# Substitutions in a minibinder against a DUF7768 domain-containing protein

Target, a DUF7768 domain-containing protein: MKKVYICSPYRPTGQNPEAERKRNVEKAQTACRLAIDAGYLPLAPHLYFTQMLNDDELFERFLGMAYGSLWLDEADEMWVIGTELSDGMKQELEYARKKNIPVTMKKV

Starting binder: MKTKKEKKKDEEDFKKAVKLLLKFVEVQEKLEEMKENGADPKDIEKLEKKAYELMNEITKLYNKLSGENSSEFQKIQAEILTEKMKKRKKKKKN

This is the structural model for those sequences.
């Protein structure tokens, strides 16, 4: 079974951060469902680690990012969700290209 | 297979990333002291910016590392950050 890393925004940048965060989570969940329906195992670190780690606390955010990067090393493909890339998404995309992981843009 | 020059640069980037990670921890410890002691919010904000800049630089170096060294760095990063969190808990006992 192929594993797909879900590269999507999490942190809000706009005026309504709680609503934006909720929408970002829902988009990631929708992408994970699309992956499941396509026969992939979705890897979505920001859906998982943000439940146990406080992303607003810099140490815990950095730790969660480290765990997410370990999952990226396990991925066979990457799906990039959305049309605007956060700085974190750009860094993940650069790493995936260096590893020659296939990258697909997905709209959800 | 990497050349000897490429392996040496990879090790240098790895060492630099670890050094910056330790500096990031020092900056975070300073921030905690400043917030606990009621330091000027402008000074706190300046140091928070430095912490974010360190995090970004560490991430860029990590992305340059070989697959083996990137995996090793992730483990070291998780261990160092977890050890810092333990120190936060022990500080309250004094």

No binding measurements underlie this document; every structure and outcome was predicted.

## The surface around target Phe59 and Phe62

The first mutant was M55G/L81F. In the starting binder, the initial reference, Met55 lay against target Leu58 and Phe62, and Leu81 against target Phe59, Phe62 and Leu63. According to the prediction, the pair made the binder far worse at holding the target. No reliable complex emerged. Glycine removes a nonpolar side chain and destabilizes helices, while phenylalanine may have crowded the site that leucine filled; either could have been responsible.

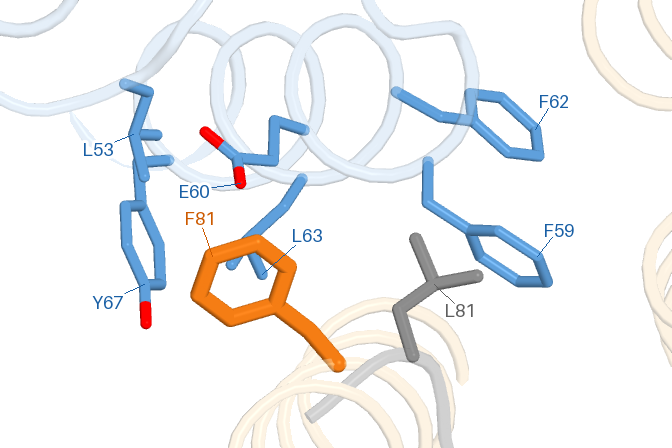
L81F, overlaid on the reference pose, near target Phe59, Phe62 and Leu63, with the old side chain gray, the new one orange and target residues blue. Only one of the repeated predictions is pictured each time, with dashes for its possible hydrogen bonds; only those that persist from model to model count as bonds in the text.

In Q28R/A78V, binder Gln28 had touched target Phe59, and Ala78 target Tyr67. The mutant was expected to bind about as avidly as the reference, which was kept. Arg28 still met Phe59, and Val78 additionally reached target Leu63 and Ala66. Binder Lys84, Met85 and Arg88 each lost an interaction, however, possibly cancelling the extra packing.

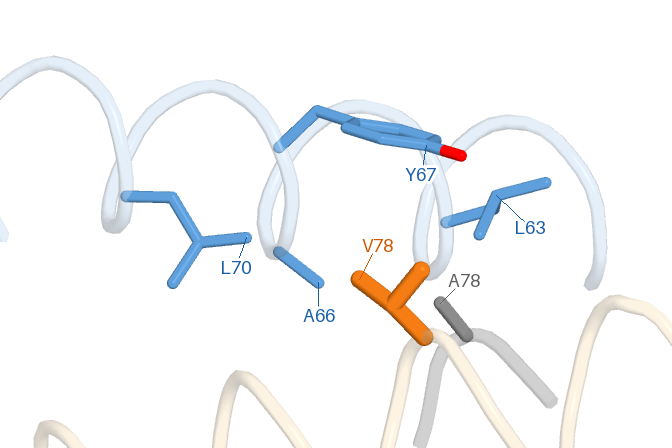
A78V beside target Leu63, Ala66 and Tyr67.

M55V/M85L replaced the binder methionines resting on target Leu58 and Phe62 (Met55) and on target Glu60 (Met85). The calculation suggested that this strengthened binding greatly, and the mutant became the reference. Val55 kept the same partners, Leu85 shifted onto target Phe59, and binder Gln77 gained a hydrogen bond to the backbone of target Phe62. Less flexible, branched side chains may suit this nonpolar patch because they lose less freedom on binding. The gain came despite the loss of binder Asn63's hydrogen bond to target Lys98 and Arg88's salt bridge to target Glu57.

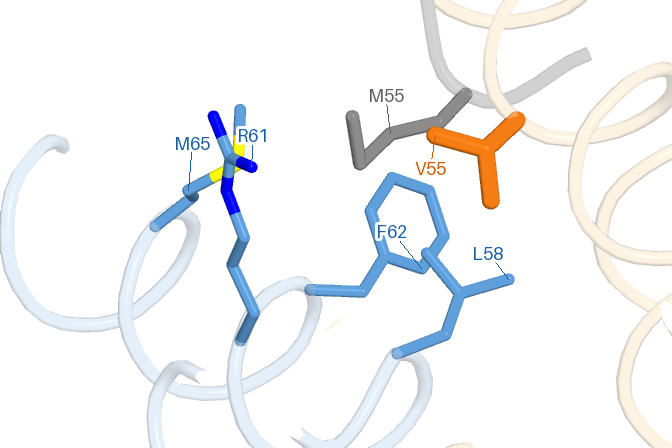
M55V beside target Leu58 and Phe62.

## The start of the third helix and its surroundings

G67P/S71T/Q74H altered the beginning of the binder's third helix. Gly67 had grazed target Lys98 and Lys99, Ser71 had hydrogen-bonded to target Asp73, Tyr95 and Lys99, and Gln74 had touched target Ala66 and Ser69. Versus the reference, the mutant was predicted to bind better, and it was carried forward. Pro67 lay against Lys99 and hydrogen-bonded to it through the backbone, Thr71 retained the bonds to Asp73 and Lys99, and His74 settled against target Ser69, Leu70 and Tyr95. Proline may have stiffened the helix start and the imidazole ring improved packing, but their contributions were not separated.

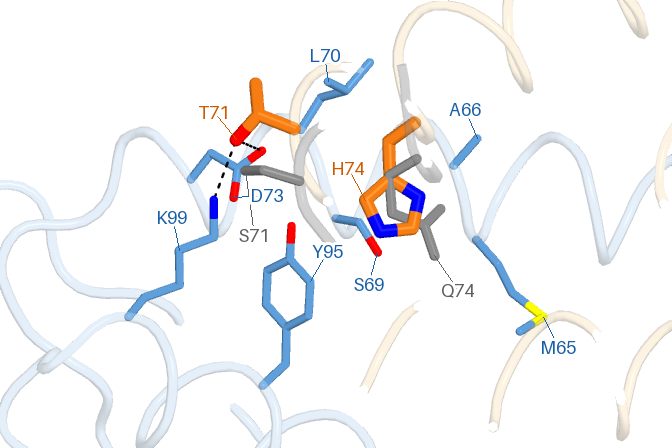
Q74H and S71T among target Ser69, Leu70, Asp73, Tyr95 and Lys99.

Next came S70Q/Q77V. Binder Ser70 had touched target Tyr95 and hydrogen-bonded to Lys99, while Gln77 had lain across target Phe62 and Ala66, bonding to the Phe62 backbone. In this mutant, predicted target binding was greatly diminished, and the reference stood. The binder found no dependable placement. Valine cannot make the glutamine's side-chain hydrogen bond, and position 70 may have lacked room for a longer residue.

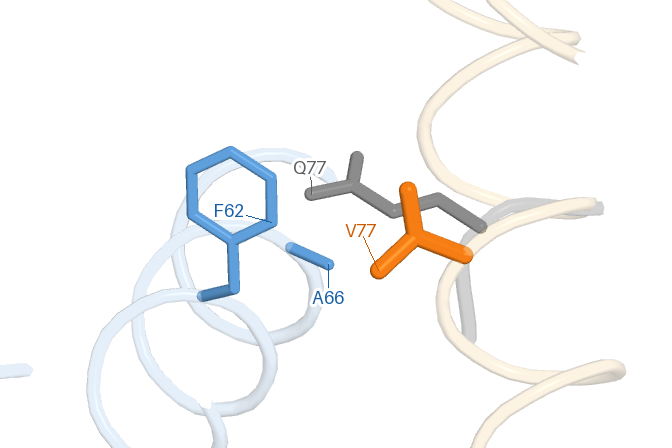
Q77V beside target Phe62 and Ala66.

In F24V/Y52Q/S70N, binder Phe24 had covered target Leu58, Phe59 and Phe62, Tyr52 had touched target Leu58, and Ser70 had contacted target Tyr95 and Lys99. The prediction was that these substitutions left the binder far worse at holding the target, and they were discarded. Val24 and Gln52 made no consistent contact, and binder Ile58 lost target Phe62. Asn70 stayed on Tyr95 and bonded to target Lys98 instead. Removing aromatic cover from the nonpolar patch was the likeliest cause, although no substitution was tested alone.

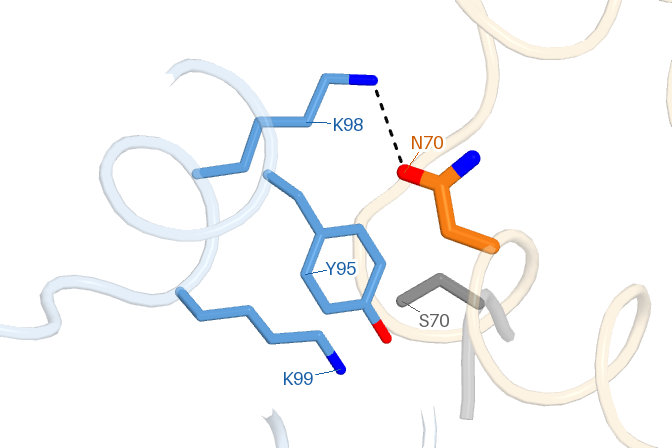
S70N near target Tyr95, Lys98 and Lys99.

## The flanks at target Leu63 and Leu58

M1S/T82A changed binder Met1, which had no lasting contact, and Thr82, which touched target Leu63. The mutant was expected to bind more avidly than the reference and replaced it. Ser1 remained uninvolved, Ala82 still met Leu63, and binder Leu85 gained contact with target Glu60. Alanine favors helices more than threonine and places no hydroxyl beside the leucine, which may have helped, though an effect of M1S could not be excluded.

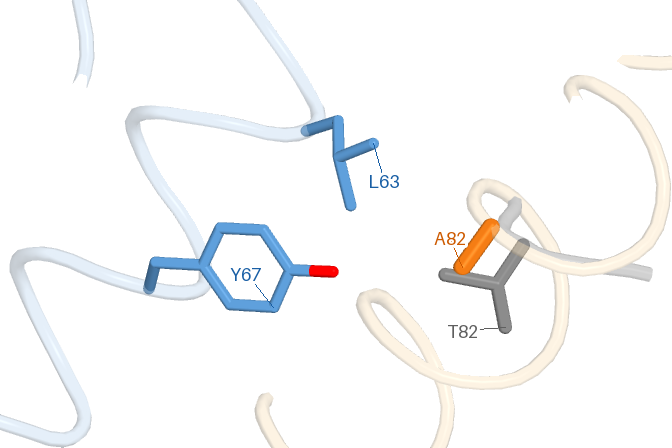
T82A beside target Leu63 and Tyr67.

In A51Y/H74W/A82M, binder Ala51 had brushed target Leu58, His74 had rested on target Ser69, Leu70 and Tyr95, and Ala82 on target Leu63. The calculation indicated that the combination weakened binding severely, so it was not retained. No credible binding arrangement was obtained. Every replacement was larger than its predecessor, suggesting that at least one site could not accommodate the bulk.

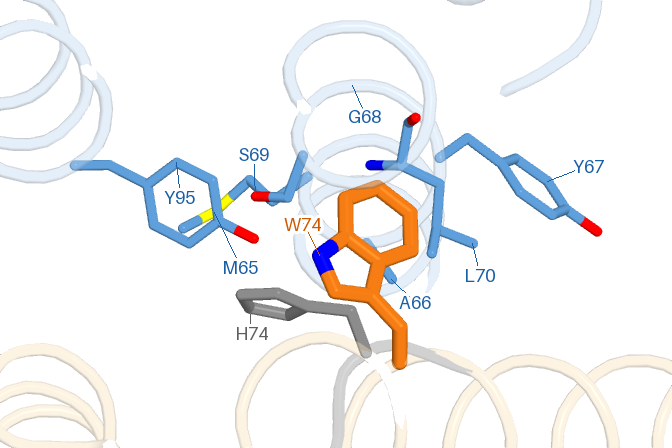
H74W, overlaid on the reference pose, near target Ser69, Leu70 and Tyr95.

E45K/A51Q/Y52K modified the binder's second helix, where Glu45 had no regular partner, Ala51 brushed target Leu58 and Tyr52 leaned on it. Relative to the reference, the mutant bound better in the prediction and was adopted. Gln51 now pressed on Leu58, Lys52 only skimmed it, and Lys45 stayed clear. Farther away, binder Ser70 and His74 gained hydrogen bonds to target Lys98 and Tyr95, respectively. Glutamine apparently took over the tyrosine's packing, and the added positive charge may have complemented the target's acidic stretch around Glu57. Tyr52 was thus dispensable here, which pointed toward F24V in the earlier F24V/Y52Q/S70N decline.

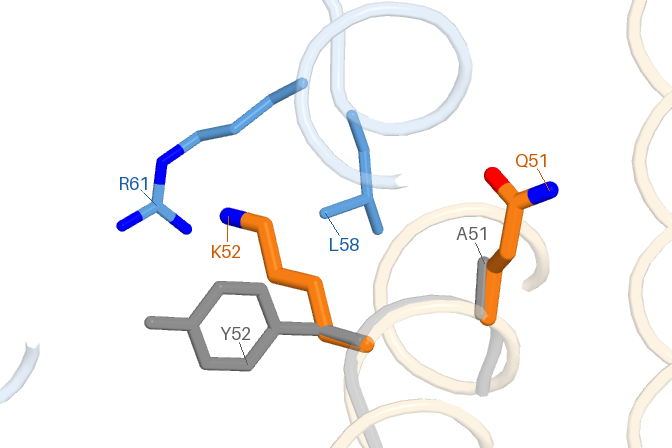
Y52K and A51Q near target Leu58 and Arg61.

## Polar contacts and outer positions

In S70A/K84F, binder Ser70 had touched target Tyr95 and hydrogen-bonded to Lys98, and Lys84 had lain against target Phe59. Modelled target binding was diminished in this mutant, and the reference was kept. Ala70 touched Lys98 without bonding, Phe84 remained on Phe59, and the backbones of binder Tyr62 and Pro67 lost their bonds to target Lys98 and Lys99. The cost could have come from the missing hydroxyl or from removing a positive charge near the target's acidic residues.

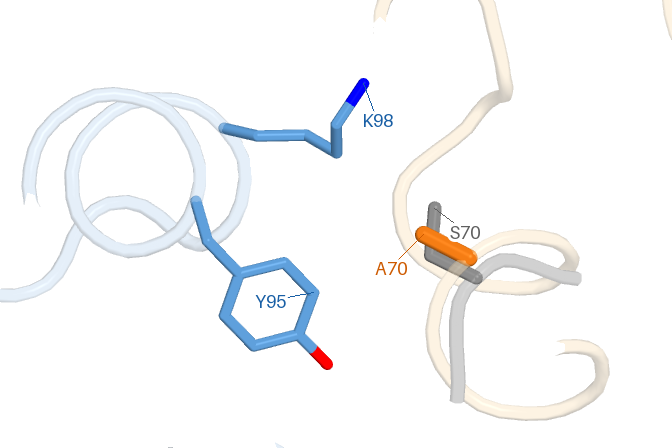
S70A beside target Tyr95 and Lys98.

K30E/T59I/K84F involved binder Lys30, which had no persistent contact, Thr59, which grazed target Gln91, and Lys84, on target Phe59. By prediction, the substitutions made the binder worse at holding the target, and they were set aside. Glu30 made no contact, Ile59 leaned on Gln91 and Phe84 met Phe59. Binder Arg88 lost its salt bridges to target Glu57 and Glu60, and His74 its bond to target Tyr95. K84F had now appeared in two mutants with weaker predicted binding, hinting that lysine suited this acidic neighborhood better than an aromatic ring.

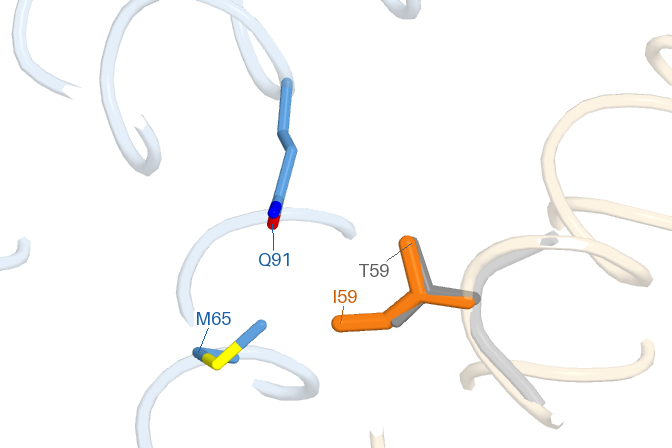
T59I near target Met65 and Gln91.

In Q51N/T71V/A78S, binder Gln51 had touched target Leu58, Thr71 had hydrogen-bonded to target Asp73 and Lys99, and Ala78 had met target Tyr67. The mutant was expected to bind less avidly than the reference and was dropped. The shorter Asn51 hardly reached Leu58, Val71 only brushed target Asp73 and Tyr95, and Ser78 stayed on Tyr67. Backbone bonds from binder Asn63 and Pro67 also disappeared. Valine has threonine's shape without its hydroxyl, so lost hydrogen bonding plausibly contributed, as may the poorer reach of Asn51.

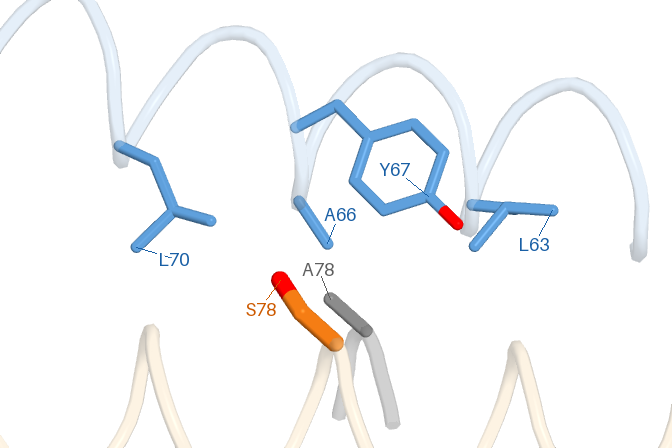
A78S among target Leu63, Ala66 and Tyr67.

T59I/S70A revisited binder Thr59, at the fringe of target Gln91, and Ser70, which contacted target Tyr95 and Lys98. The calculation suggested that binding was essentially unchanged, and the reference remained. Ile59 skimmed target Met65 and Gln91, Ala70 touched Lys98, and binder Tyr62 and His74 lost hydrogen bonds. The serine hydroxyl therefore seemed dispensable, casting further suspicion on K84F in S70A/K84F.

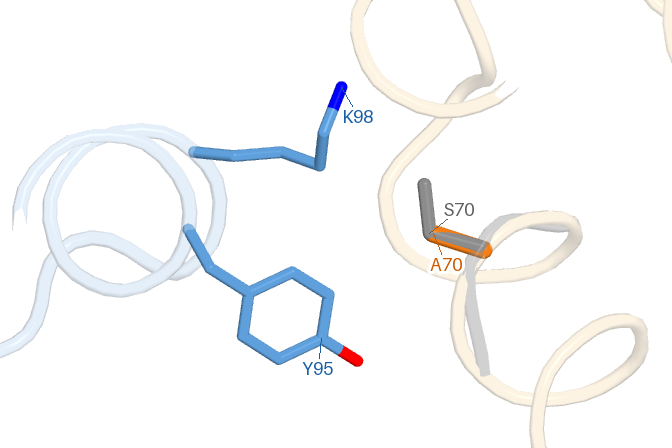
S70A next to target Tyr95 and Lys98.

E33N/T59I changed binder Glu33, which lacked a stable partner, and Thr59, which grazed target Gln91. Versus the reference, the mutant was predicted to bind about equally well and was not adopted. Asn33 made no contact, while Ile59 rested on Gln91. Binder His74 again lost its bond to target Tyr95, perhaps offsetting any benefit from the added packing.

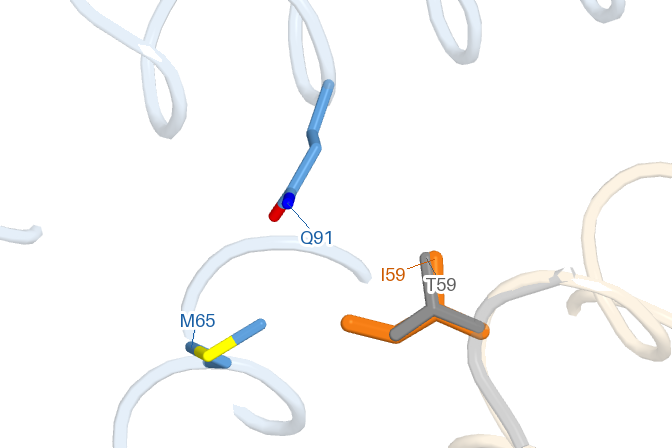
T59I beside target Met65 and Gln91.

K35R/T59I paired the same substitution near target Gln91 with one at binder Lys35, which had no sustained contact. Computed target binding was roughly preserved, leaving the reference in place. Arg35 stayed clear, Ile59 met Gln91, and binder Asn63 gained contact with target Glu94 as His74 lost its bond to target Tyr95. A more hydrophobic residue apparently offered little against a polar glutamine.

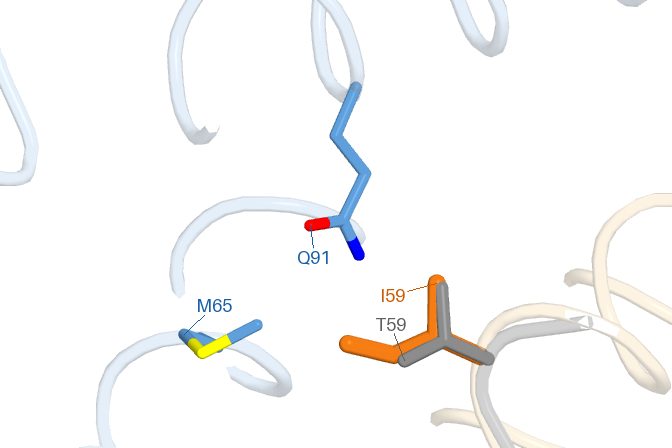
T59I alongside target Met65 and Gln91.

In K35R/N56K, neither original binder residue had regularly touched the target. According to the prediction, the pair made the binder no better or worse at holding it, and the reference was retained. Neither new side chain engaged the target, consistent with peripheral positions. Binder Tyr62 gained contact with target Tyr95, and Asn63 lost its backbone bond to target Lys98.

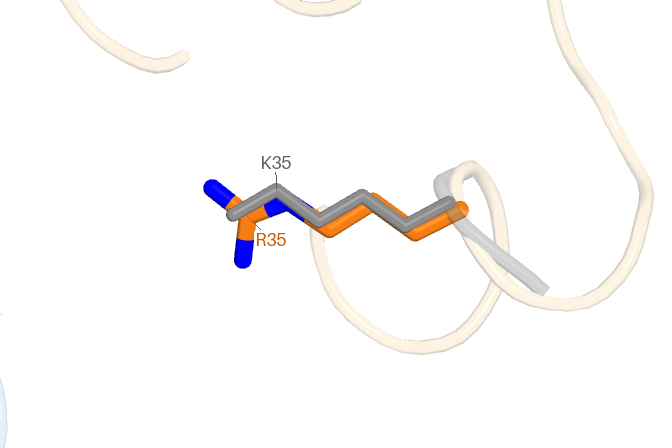
K35R, with no target residue close enough to be drawn.

## The complete interface

The best design carried M1S/E45K/A51Q/Y52K/M55V/G67P/S71T/Q74H/T82A/M85L. It was predicted to bind far better than the starting binder, through a confidently modelled interface.

Final binder: SKTKKEKKKDEEDFKKAVKLLLKFVEVQEKLEEMKENGADPKDIKKLEKKQKELVNEITKLYNKLSPENSTEFHKIQAEILAEKLKKRKKKKKN

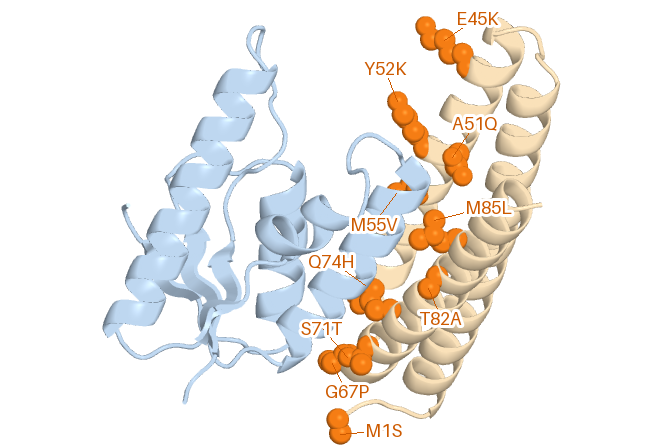
The final complex, with the target pale blue, the binder pale orange and side chains differing from the start shown as orange spheres.

The predictions favored close-fitting, largely nonpolar cover for target Leu58, Phe59, Phe62 and Leu63. The binder supplied this with aromatic Phe24, branched Val55, Ile58, Leu81 and Leu85, and small Ala82, while Gln51 reached Leu58 and Gln77 bonded to the target backbone. Around target Asp73, Tyr95, Lys98 and Lys99, they favored backbone hydrogen bonds supported by binder Pro67, a small residue at 70, a hydroxyl at 71 and histidine at 74. Near target Glu57 and Glu60, they favored keeping binder Lys84 and Arg88 positive; binder Glu32 remained an untested like-charge neighbor of Glu57.

Because substitutions were always combined, the cautions are inferences. The predictions disfavored mutants that stripped down binder positions 24 or 55, added large side chains at 74, 81 or 82, removed hydrogen-bonding groups at 71 or 77, or placed phenylalanine at 84.